The site on this PqqD family protein from a Desulfobacterales bacterium poses a mixed chemical problem. A strand offers backbone groups for hydrogen bonding, while the helices beside it set greasy side chains among aspartates and a lysine. A binder has to cover the nonpolar surface without leaving the polar groups short of partners.

Target sequence: MTLSDTTKVSVSDHTLTQNVRGETVMLNLDSECYFGLDKVGTRMWTVLCETESIQKAYETLKDRYDVAADVLRSDLVDFVEKMAGHGLLELHDK

Starting nanobody (VHH): EVKLVESGGGLVQPGGSLRLSCAASGSLSSFIILGWYRQTPGKQRDLVADIQRTGLMEYGDSVKGRFTISRDNTKNTVYLQMNSLKPEDTAVYYCYGIDRSNRQYWGQGTQVTVSS

Structure prediction before any mutation:
Amino acid sequence: MTLSDTTKVSVSDHTLTQNVRGETVMLNLDSECYFGLDKVGTRMWTVLCETESIQKAYETLKDRYDVAADVLRSDLVDFVEKMAGHGLLELHDK
Amino acid sequence: EVKLVESGGGLVQPGGSLRLSCAASGSLSSFIILGWYRQTPGKQRDLVADIQRTGLMEYGDSVKGRFTISRDNTKNTVYLQMNSLKPEDTAVYYCYGIDRSNRQYWGQGTQVTVSS
């Protein structure tokens, strides 16, 4: 599936997360791999999980990030691809 | 041209701690990935930890729970906090970065030696 602004995302049912001082520790129950998110990554994750949409996540984050708009959009796409590749997010084309 | 410079290596007893620093000559925002590899003589470089510009942090199996990667974008510096050090952590530690064009940048390395 090719990521686009219309791609929907959802958290995998096999992902456990814990927030520690504004950072996130994540476990993929299937692979038994651990991941971390610093405060930047935790905010991005939280917004993606709440909006379930790359476009809506971008609109939510653009006023809070001190980077150019194309950088933020590229970062969101890269983030979603990596998280999906680790089995932490599921991608839907509707 | 962007350069990565490591510091903080040295000799430490088992169970001790060290903090490595990697200063970039340019903005960290030019990198999509920054992190640390280590190498013992005769072996390939092994991933220790990395952090993506988005904040995703990954760790090698042998160091998770003991090592923590972090960054300070205002100082253009990436850190590796190493706790509970073991003799098998002895290696040359390299800072590395990957930019948006997938070009790799490597520091010259800093020696960490864990020995009683």

All structures and binding effects described here are computed estimates, which only experiments could confirm.

In the starting model, the nanobody engaged the site mainly through CDR2. Binder T54, G55 and M57 formed backbone hydrogen bonds with target G41, D38 and G36, respectively. Binder R53 made a salt bridge with target D75, and framework R71 made another with target D38.

## Candidate 1: E58V

Binder E58 lay against target F35 and hydrogen-bonded to H86. With E58V, predicted binding was essentially unchanged, and the starting design stayed. The valine gave up the hydrogen bond but touched both rings, so nonpolar contact may have made up the difference.

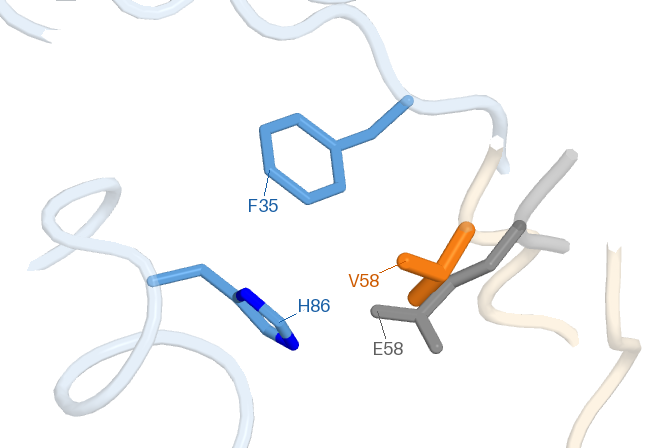
E58V beside target F35 and H86, with the old side chain in gray, the new one in orange and target residues in blue. The close-ups each come from a single predicted structure, whose polar contacts are dashed; only those that persist from model to model count as bonds in the text.

## Candidate 2: T54V

T54V replaced a threonine that rested against target D75 and F79. The predicted effect was negative, and the complex could not be modelled reliably. Valine has nearly the shape of threonine, with a methyl in place of the hydroxyl, which suggests that the hydroxyl suited this partly acidic spot.

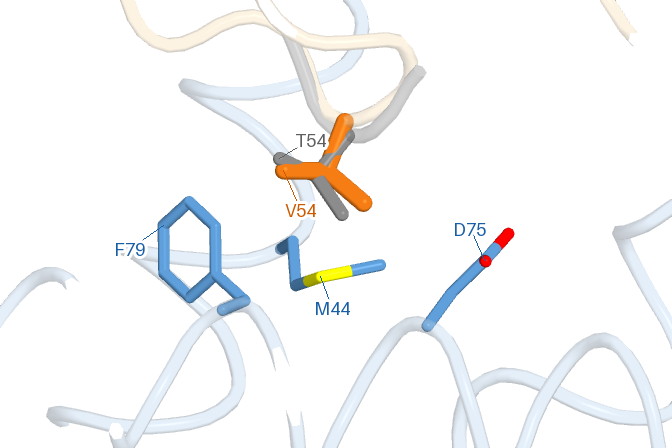
T54V with target M44, D75 and F79.

## Candidate 3: G55L and L56I

G55L added a side chain where the binder backbone met target D38, and L56I reshaped a leucine touching target F35, L37 and M83. The pair was expected to reduce affinity. No dependable pose emerged. Crowding at 55 or the shifted branch at 56 could each have been responsible.

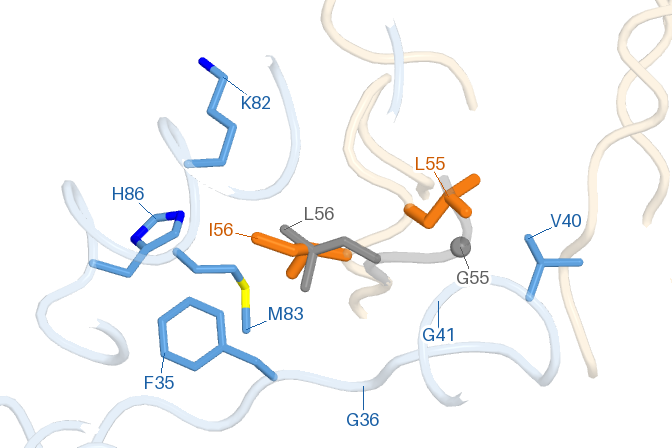
G55L and L56I among target residues including F35, V40, G41 and M83.

## Candidate 4: S29L

S29L changed a CDR1 serine that had no lasting contact with the target. This candidate was predicted to bind far more tightly and became the best design so far. The leucine only grazed target D66, while binder L56 and E58 lost contact with target F35. Those contacts do not explain so large a gain, though a change in how the loop sat might.

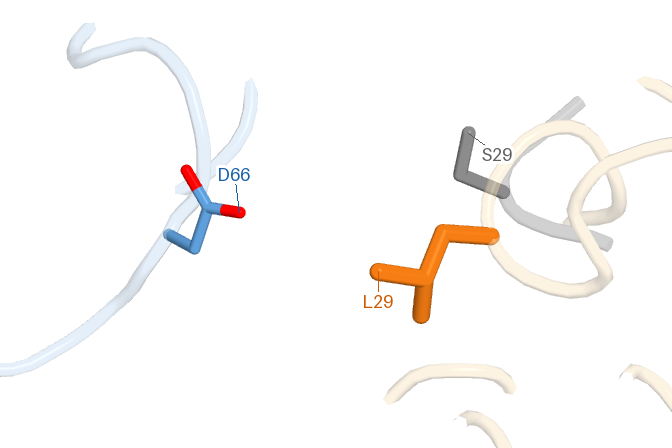
S29L next to target D66.

## Candidate 5: I51N, G55M and M57Y

I51N, G55M and M57Y all fell near target D38, which I51 brushed, G55 hydrogen-bonded to, and M57 covered along with G36 and L37. Together they were predicted to destabilize the complex severely and were dropped. The binder had no reliable placement, perhaps because added bulk obstructed the close approach of the backbones.

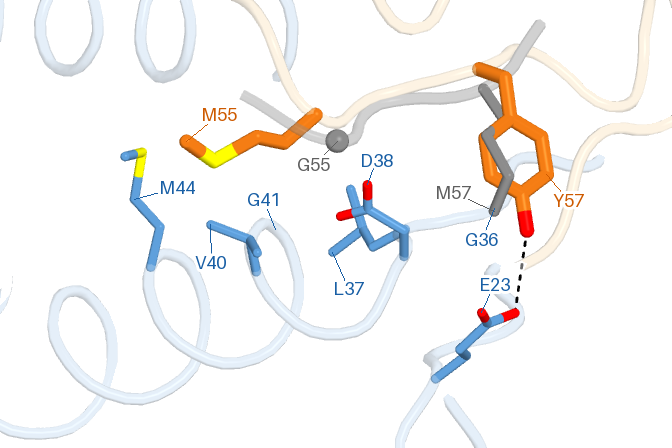
G55M and M57Y near target G36, L37, D38 and G41.

## Candidate 6: M57I

M57I shortened and branched the side chain lying across target G36, L37 and D38. The predicted effect was neutral, so methionine stayed. Isoleucine kept the backbone bond and packing with G36 but let go of L37 and D38, while binder I51 settled against D38. The backbone bond seemed to matter more than the side chain's reach.

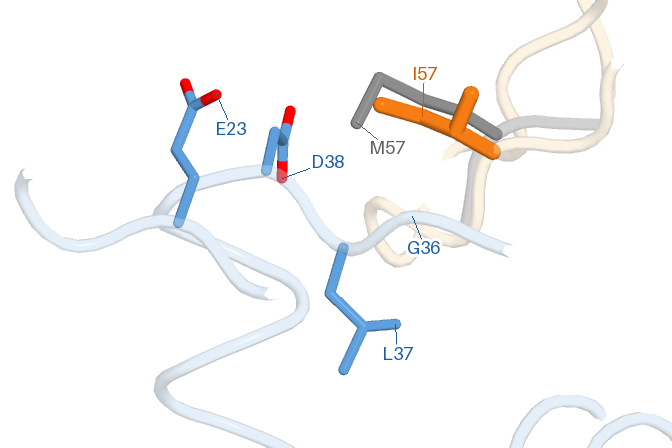
M57I with target E23, G36, L37 and D38.

## Candidate 7: Q52Y and T54Y

Binder Q52 leaned on target K82, and T54 by now touched target M44, D75 and F79. Making Q52Y and T54Y together was expected to enhance affinity, and both were carried forward.

Y52 added a hydrogen bond to K82. Y54 kept the threonine's contacts, including the backbone bond to G41, and also reached target D78, packing against it and hydrogen-bonding to it. Tyrosine plausibly suits this surface because its ring covers nonpolar atoms while its hydroxyl meets a charged group, although the gain cannot be assigned to either change alone.

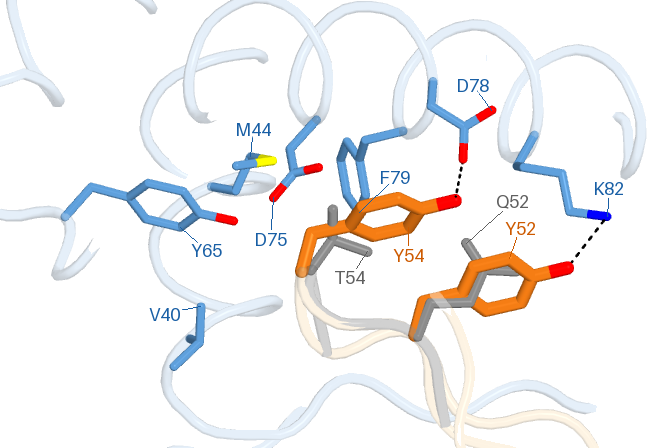
Q52Y and T54Y facing target M44, D75, D78, F79 and K82.

## Candidate 8: Y54I, G55V and M57L

Y54I, G55V and M57L altered the residues whose backbones paired with target G41, D38 and G36. Predicted binding was sharply reduced, and no trustworthy structure resulted. Losing the tyrosine's bond to target D78 and forcing a branched residue into the glycine position were both plausible causes.

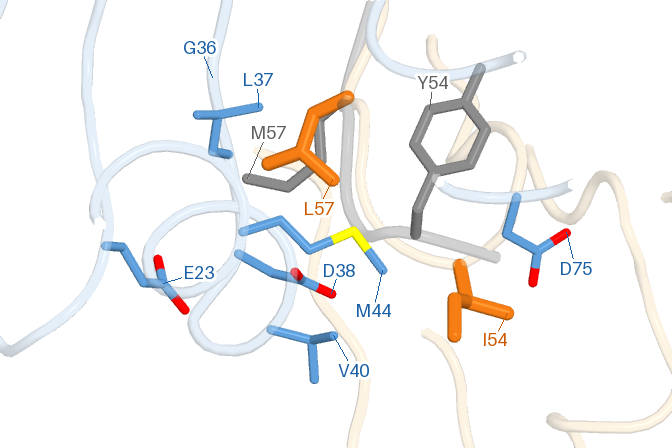
Y54I and M57L with target G36, L37, D38, M44 and D75.

## Candidate 9: M57L

M57L alone replaced the methionine spanning target G36, L37 and D38. It left predicted binding about where it was and was not kept at this point. Leucine preserved the backbone bond and the packing against G36 and L37, so the lost contact with D38 appeared dispensable.

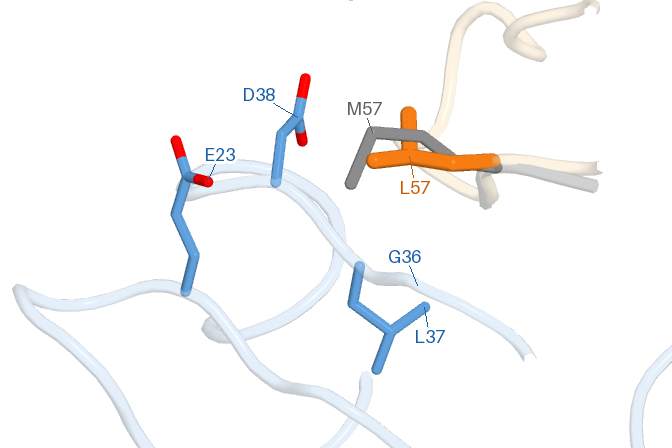
M57L alongside target G36, L37 and D38.

## Candidate 10: I32D, M57L and E58V

I32D changed a CDR1 residue with no persistent target contact. It came with M57L, over target G36 to D38, and E58V, at the glutamate bonded to target H86. The predicted effect was positive, making this the best design so far.

Neither D32 nor V58 held a steady contact, and L57 behaved as before. Elsewhere, binder R53 and CDR3 residue R100 gained contact with target V71, while Y52 lost its hydrogen bond to target K82 and framework K64 left target Y34. Since M57L and E58V had each been neutral, I32D may have helped indirectly, but it was never tested alone.

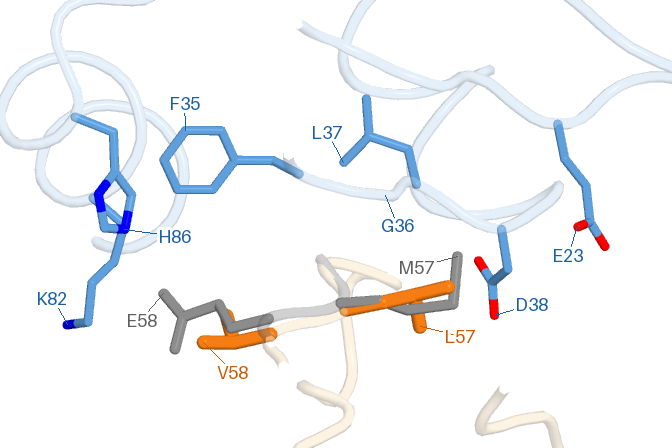
M57L and E58V near target F35, G36, L37 and H86.

## Candidate 11: L28I and Y54V

L28I altered a CDR1 residue with no steady target partner, and Y54V removed the ring touching target M44, D75, D78 and F79. The candidate was predicted to bind more weakly and was set aside. Valine lost contact with M44 and the hydrogen bonds to G41 and D78. The binder also slipped off target V67 and V71 and gained contacts at F35, K82 and H86, as though it had rocked across the site.

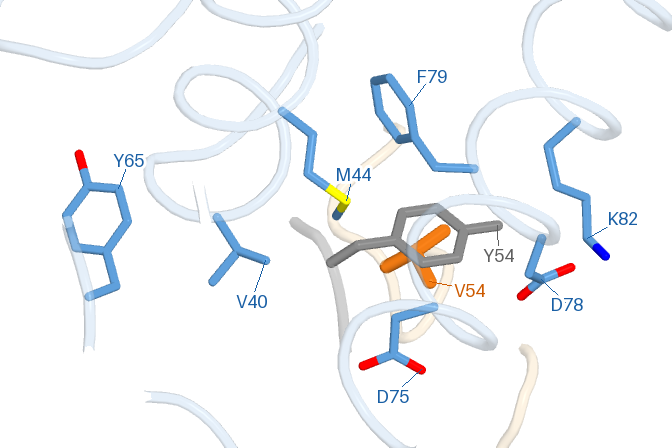
Y54V with target M44, D75, D78 and F79.

## Candidate 12: L29G

By this stage binder L29 rested on target D66 and V67, and L29G removed its side chain. That was predicted to destabilize the complex, so leucine remained. Glycine made no lasting contact, and binder R53 came away from target V71. The leucine probably helped hold this edge of the interface, and glycine may also have loosened the loop.

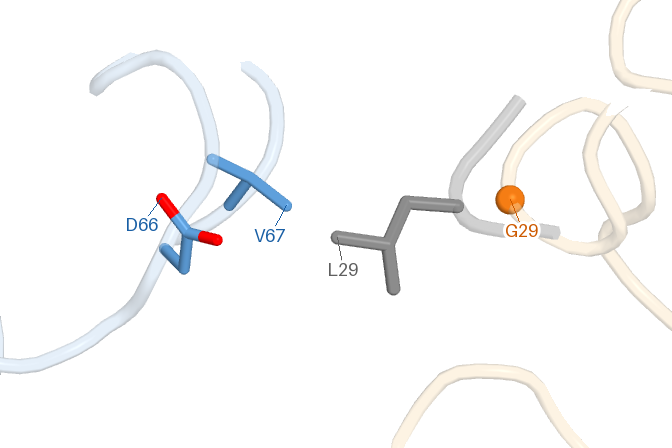
L29G beside target D66 and V67.

## Candidate 13: L28I

Here L28I was made alone, at a binder position without steady target contact. Predicted binding was effectively unchanged, and the change was not adopted. Isoleucine found no partner either, which points to Y54V as the cause of the loss in candidate 11.

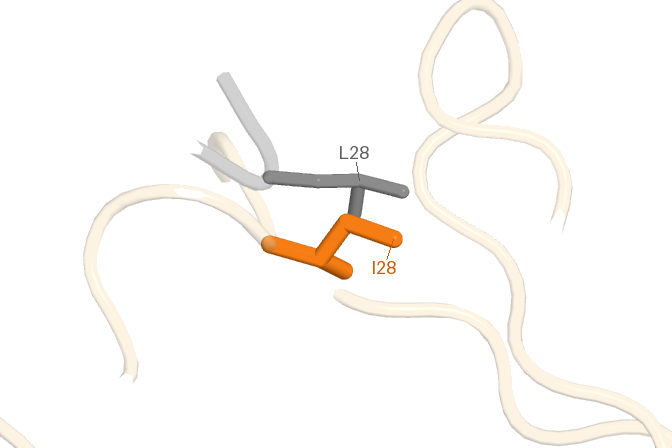
L28I, with no target residue near enough to be drawn.

## Candidate 14: S30D, Y54V and N102G

S30D in CDR1 and N102G in CDR3 changed residues with no regular target contact, while Y54V replaced the tyrosine bonded to target G41 and D78. The combination had a negative predicted effect. D30 and G102 remained uninvolved, and V54 again lacked both hydrogen bonds. Contacts with target V67 and V71 disappeared as in candidate 11, implicating the shared valine.

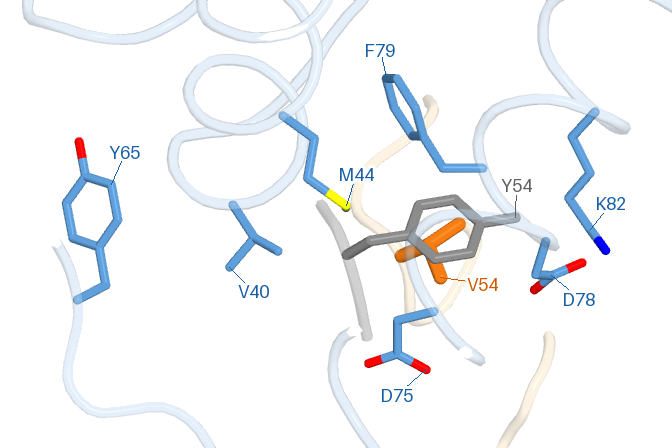
Y54V among target residues including M44, D78, F79 and K82.

## Candidate 15: L56A

L56A trimmed the binder leucine nestled against target L37 and M83. This single change was expected to reduce affinity greatly, and it left no credible pose. Alanine is probably too short to fill the hydrophobic space between the target's strand and helix, which would make L56 an anchor.

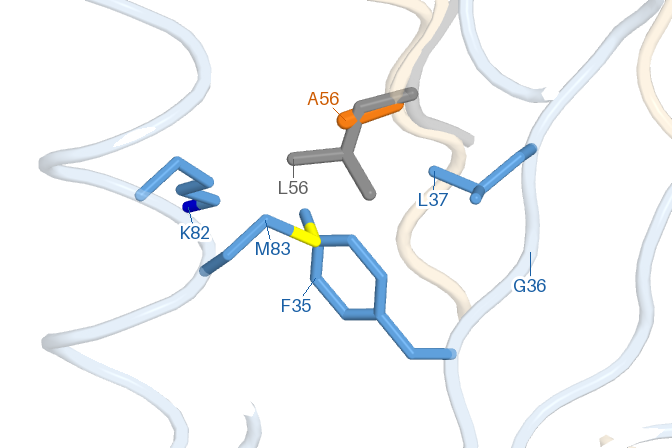
L56A with target F35, L37, K82 and M83.

## Candidate 16: Y54V and N102G

Y54V again took the ring away from target M44 and D78, this time paired only with N102G, at a position lacking steady contact. Predicted binding was reduced. The contacts shifted just as in candidate 14, so S30D was not needed for that loss, and the valine remained the likeliest cause.

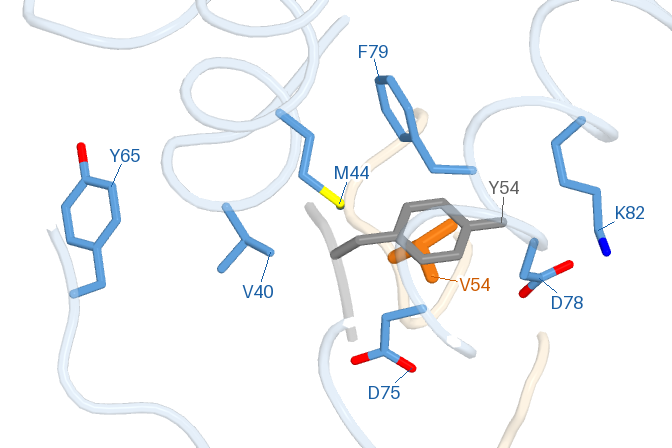
Y54V facing target M44, D75, D78 and F79.

## Candidate 17: L29I, Y52H and Y54F

L29I reshaped the leucine on target D66 and V67, Y52H changed the ring on target K82, and Y54F removed the hydroxyl bonded to target D78. The predicted effect was strongly negative.

I29 had no stable contact, while H52 still touched K82. F54 kept the backbone bond to G41 and much of the packing, but lost D75 and the hydrogen bond to D78. Binder R53 and R100 also left target V71. Side-chain shape at 29 and the hydroxyl at 54 may both have mattered, though the changes cannot be separated.

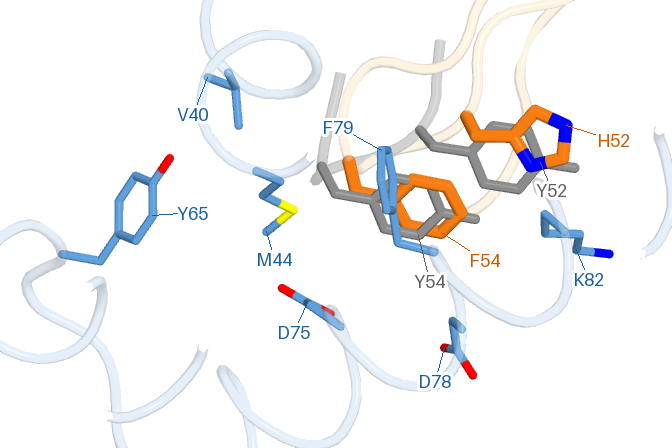
Y52H and Y54F near target M44, D78, F79 and K82.

## Candidate 18: Y52L and G55P

Y52L replaced the ring lying on target K82, and G55P replaced the glycine paired with target D38. This candidate was predicted to bind far more weakly, and its placement was uncertain. Proline lacks an amide hydrogen and restricts the backbone, so it could have disrupted the pairing, with a possible further cost from Y52L.

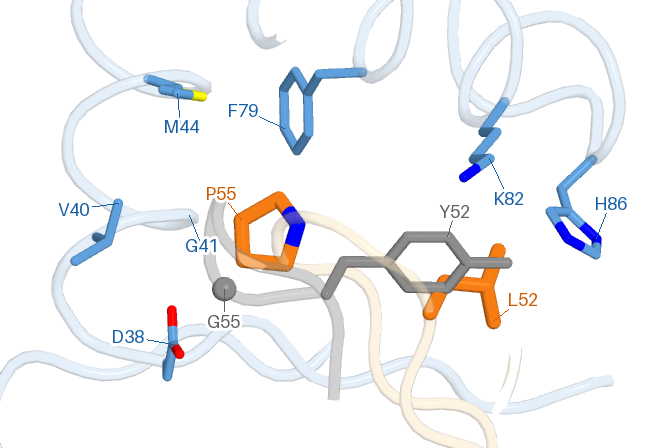
Y52L and G55P with target D38, G41, F79 and K82.

## Candidate 19: L56S, L57E and R100L

L56S and L57E put polar groups where leucines had covered target G36, L37 and M83, and R100L changed the arginine touching target V71. Predicted binding was greatly reduced, with no reliable model to inspect. Losing L56 may have been enough, as L56A suggested, and a glutamate near target D38 could have added repulsion.

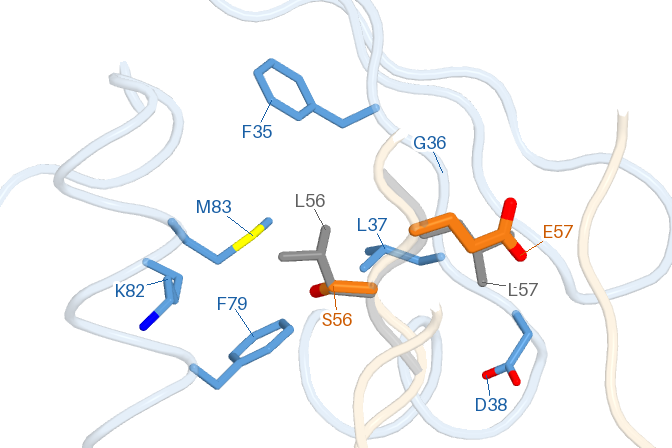
L56S and L57E laid onto the earlier design's pose, near target G36, L37, D38 and M83.

## The resulting design

Candidate 10 was the best overall, carrying S29L, I32D, Q52Y, T54Y, M57L and E58V. It was predicted to bind far more tightly than the starting nanobody, and its interface was modelled with confidence.

Final sequence: EVKLVESGGGLVQPGGSLRLSCAASGSLLSFDILGWYRQTPGKQRDLVADIYRYGLLVYGDSVKGRFTISRDNTKNTVYLQMNSLKPEDTAVYYCYGIDRSNRQYWGQGTQVTVSS

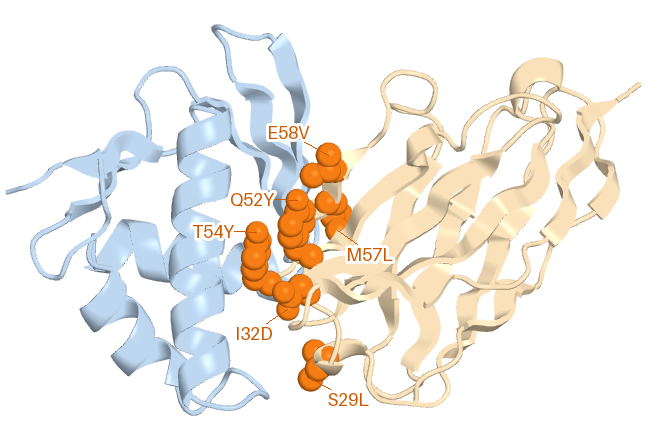
The whole final complex, with the target in pale blue, the binder in pale orange and side chains that differ from the start as orange spheres.

## What this target wants

The predictions favor a CDR2 whose backbone at 54, 55 and 57 pairs with target G41, D38 and G36. Binder position 54 did best as tyrosine, covering target M44 and F79 while hydrogen-bonding to D78. They also favor glycine at 55 and leucine at 56, against target L37 and M83. In CDR1, leucine at 29, beside target D66 and V67, gave the clearest predicted gain from a single change.

Around this core, the favored design keeps binder Y52 on target K82, R100 on target V71, and the salt bridges from R53 and R71 to target D75 and D38, although none of these was tested alone. Any benefit from binder D32 appears indirect. There is latitude at binder 57 for methionine, leucine or isoleucine, and at 58 for glutamate or valine.

The predictions argue against valine at 54 and against cutting back the leucines at 29 or 56. Replacing G55 is also best avoided, since every candidate that did so fared worse, though always alongside other changes.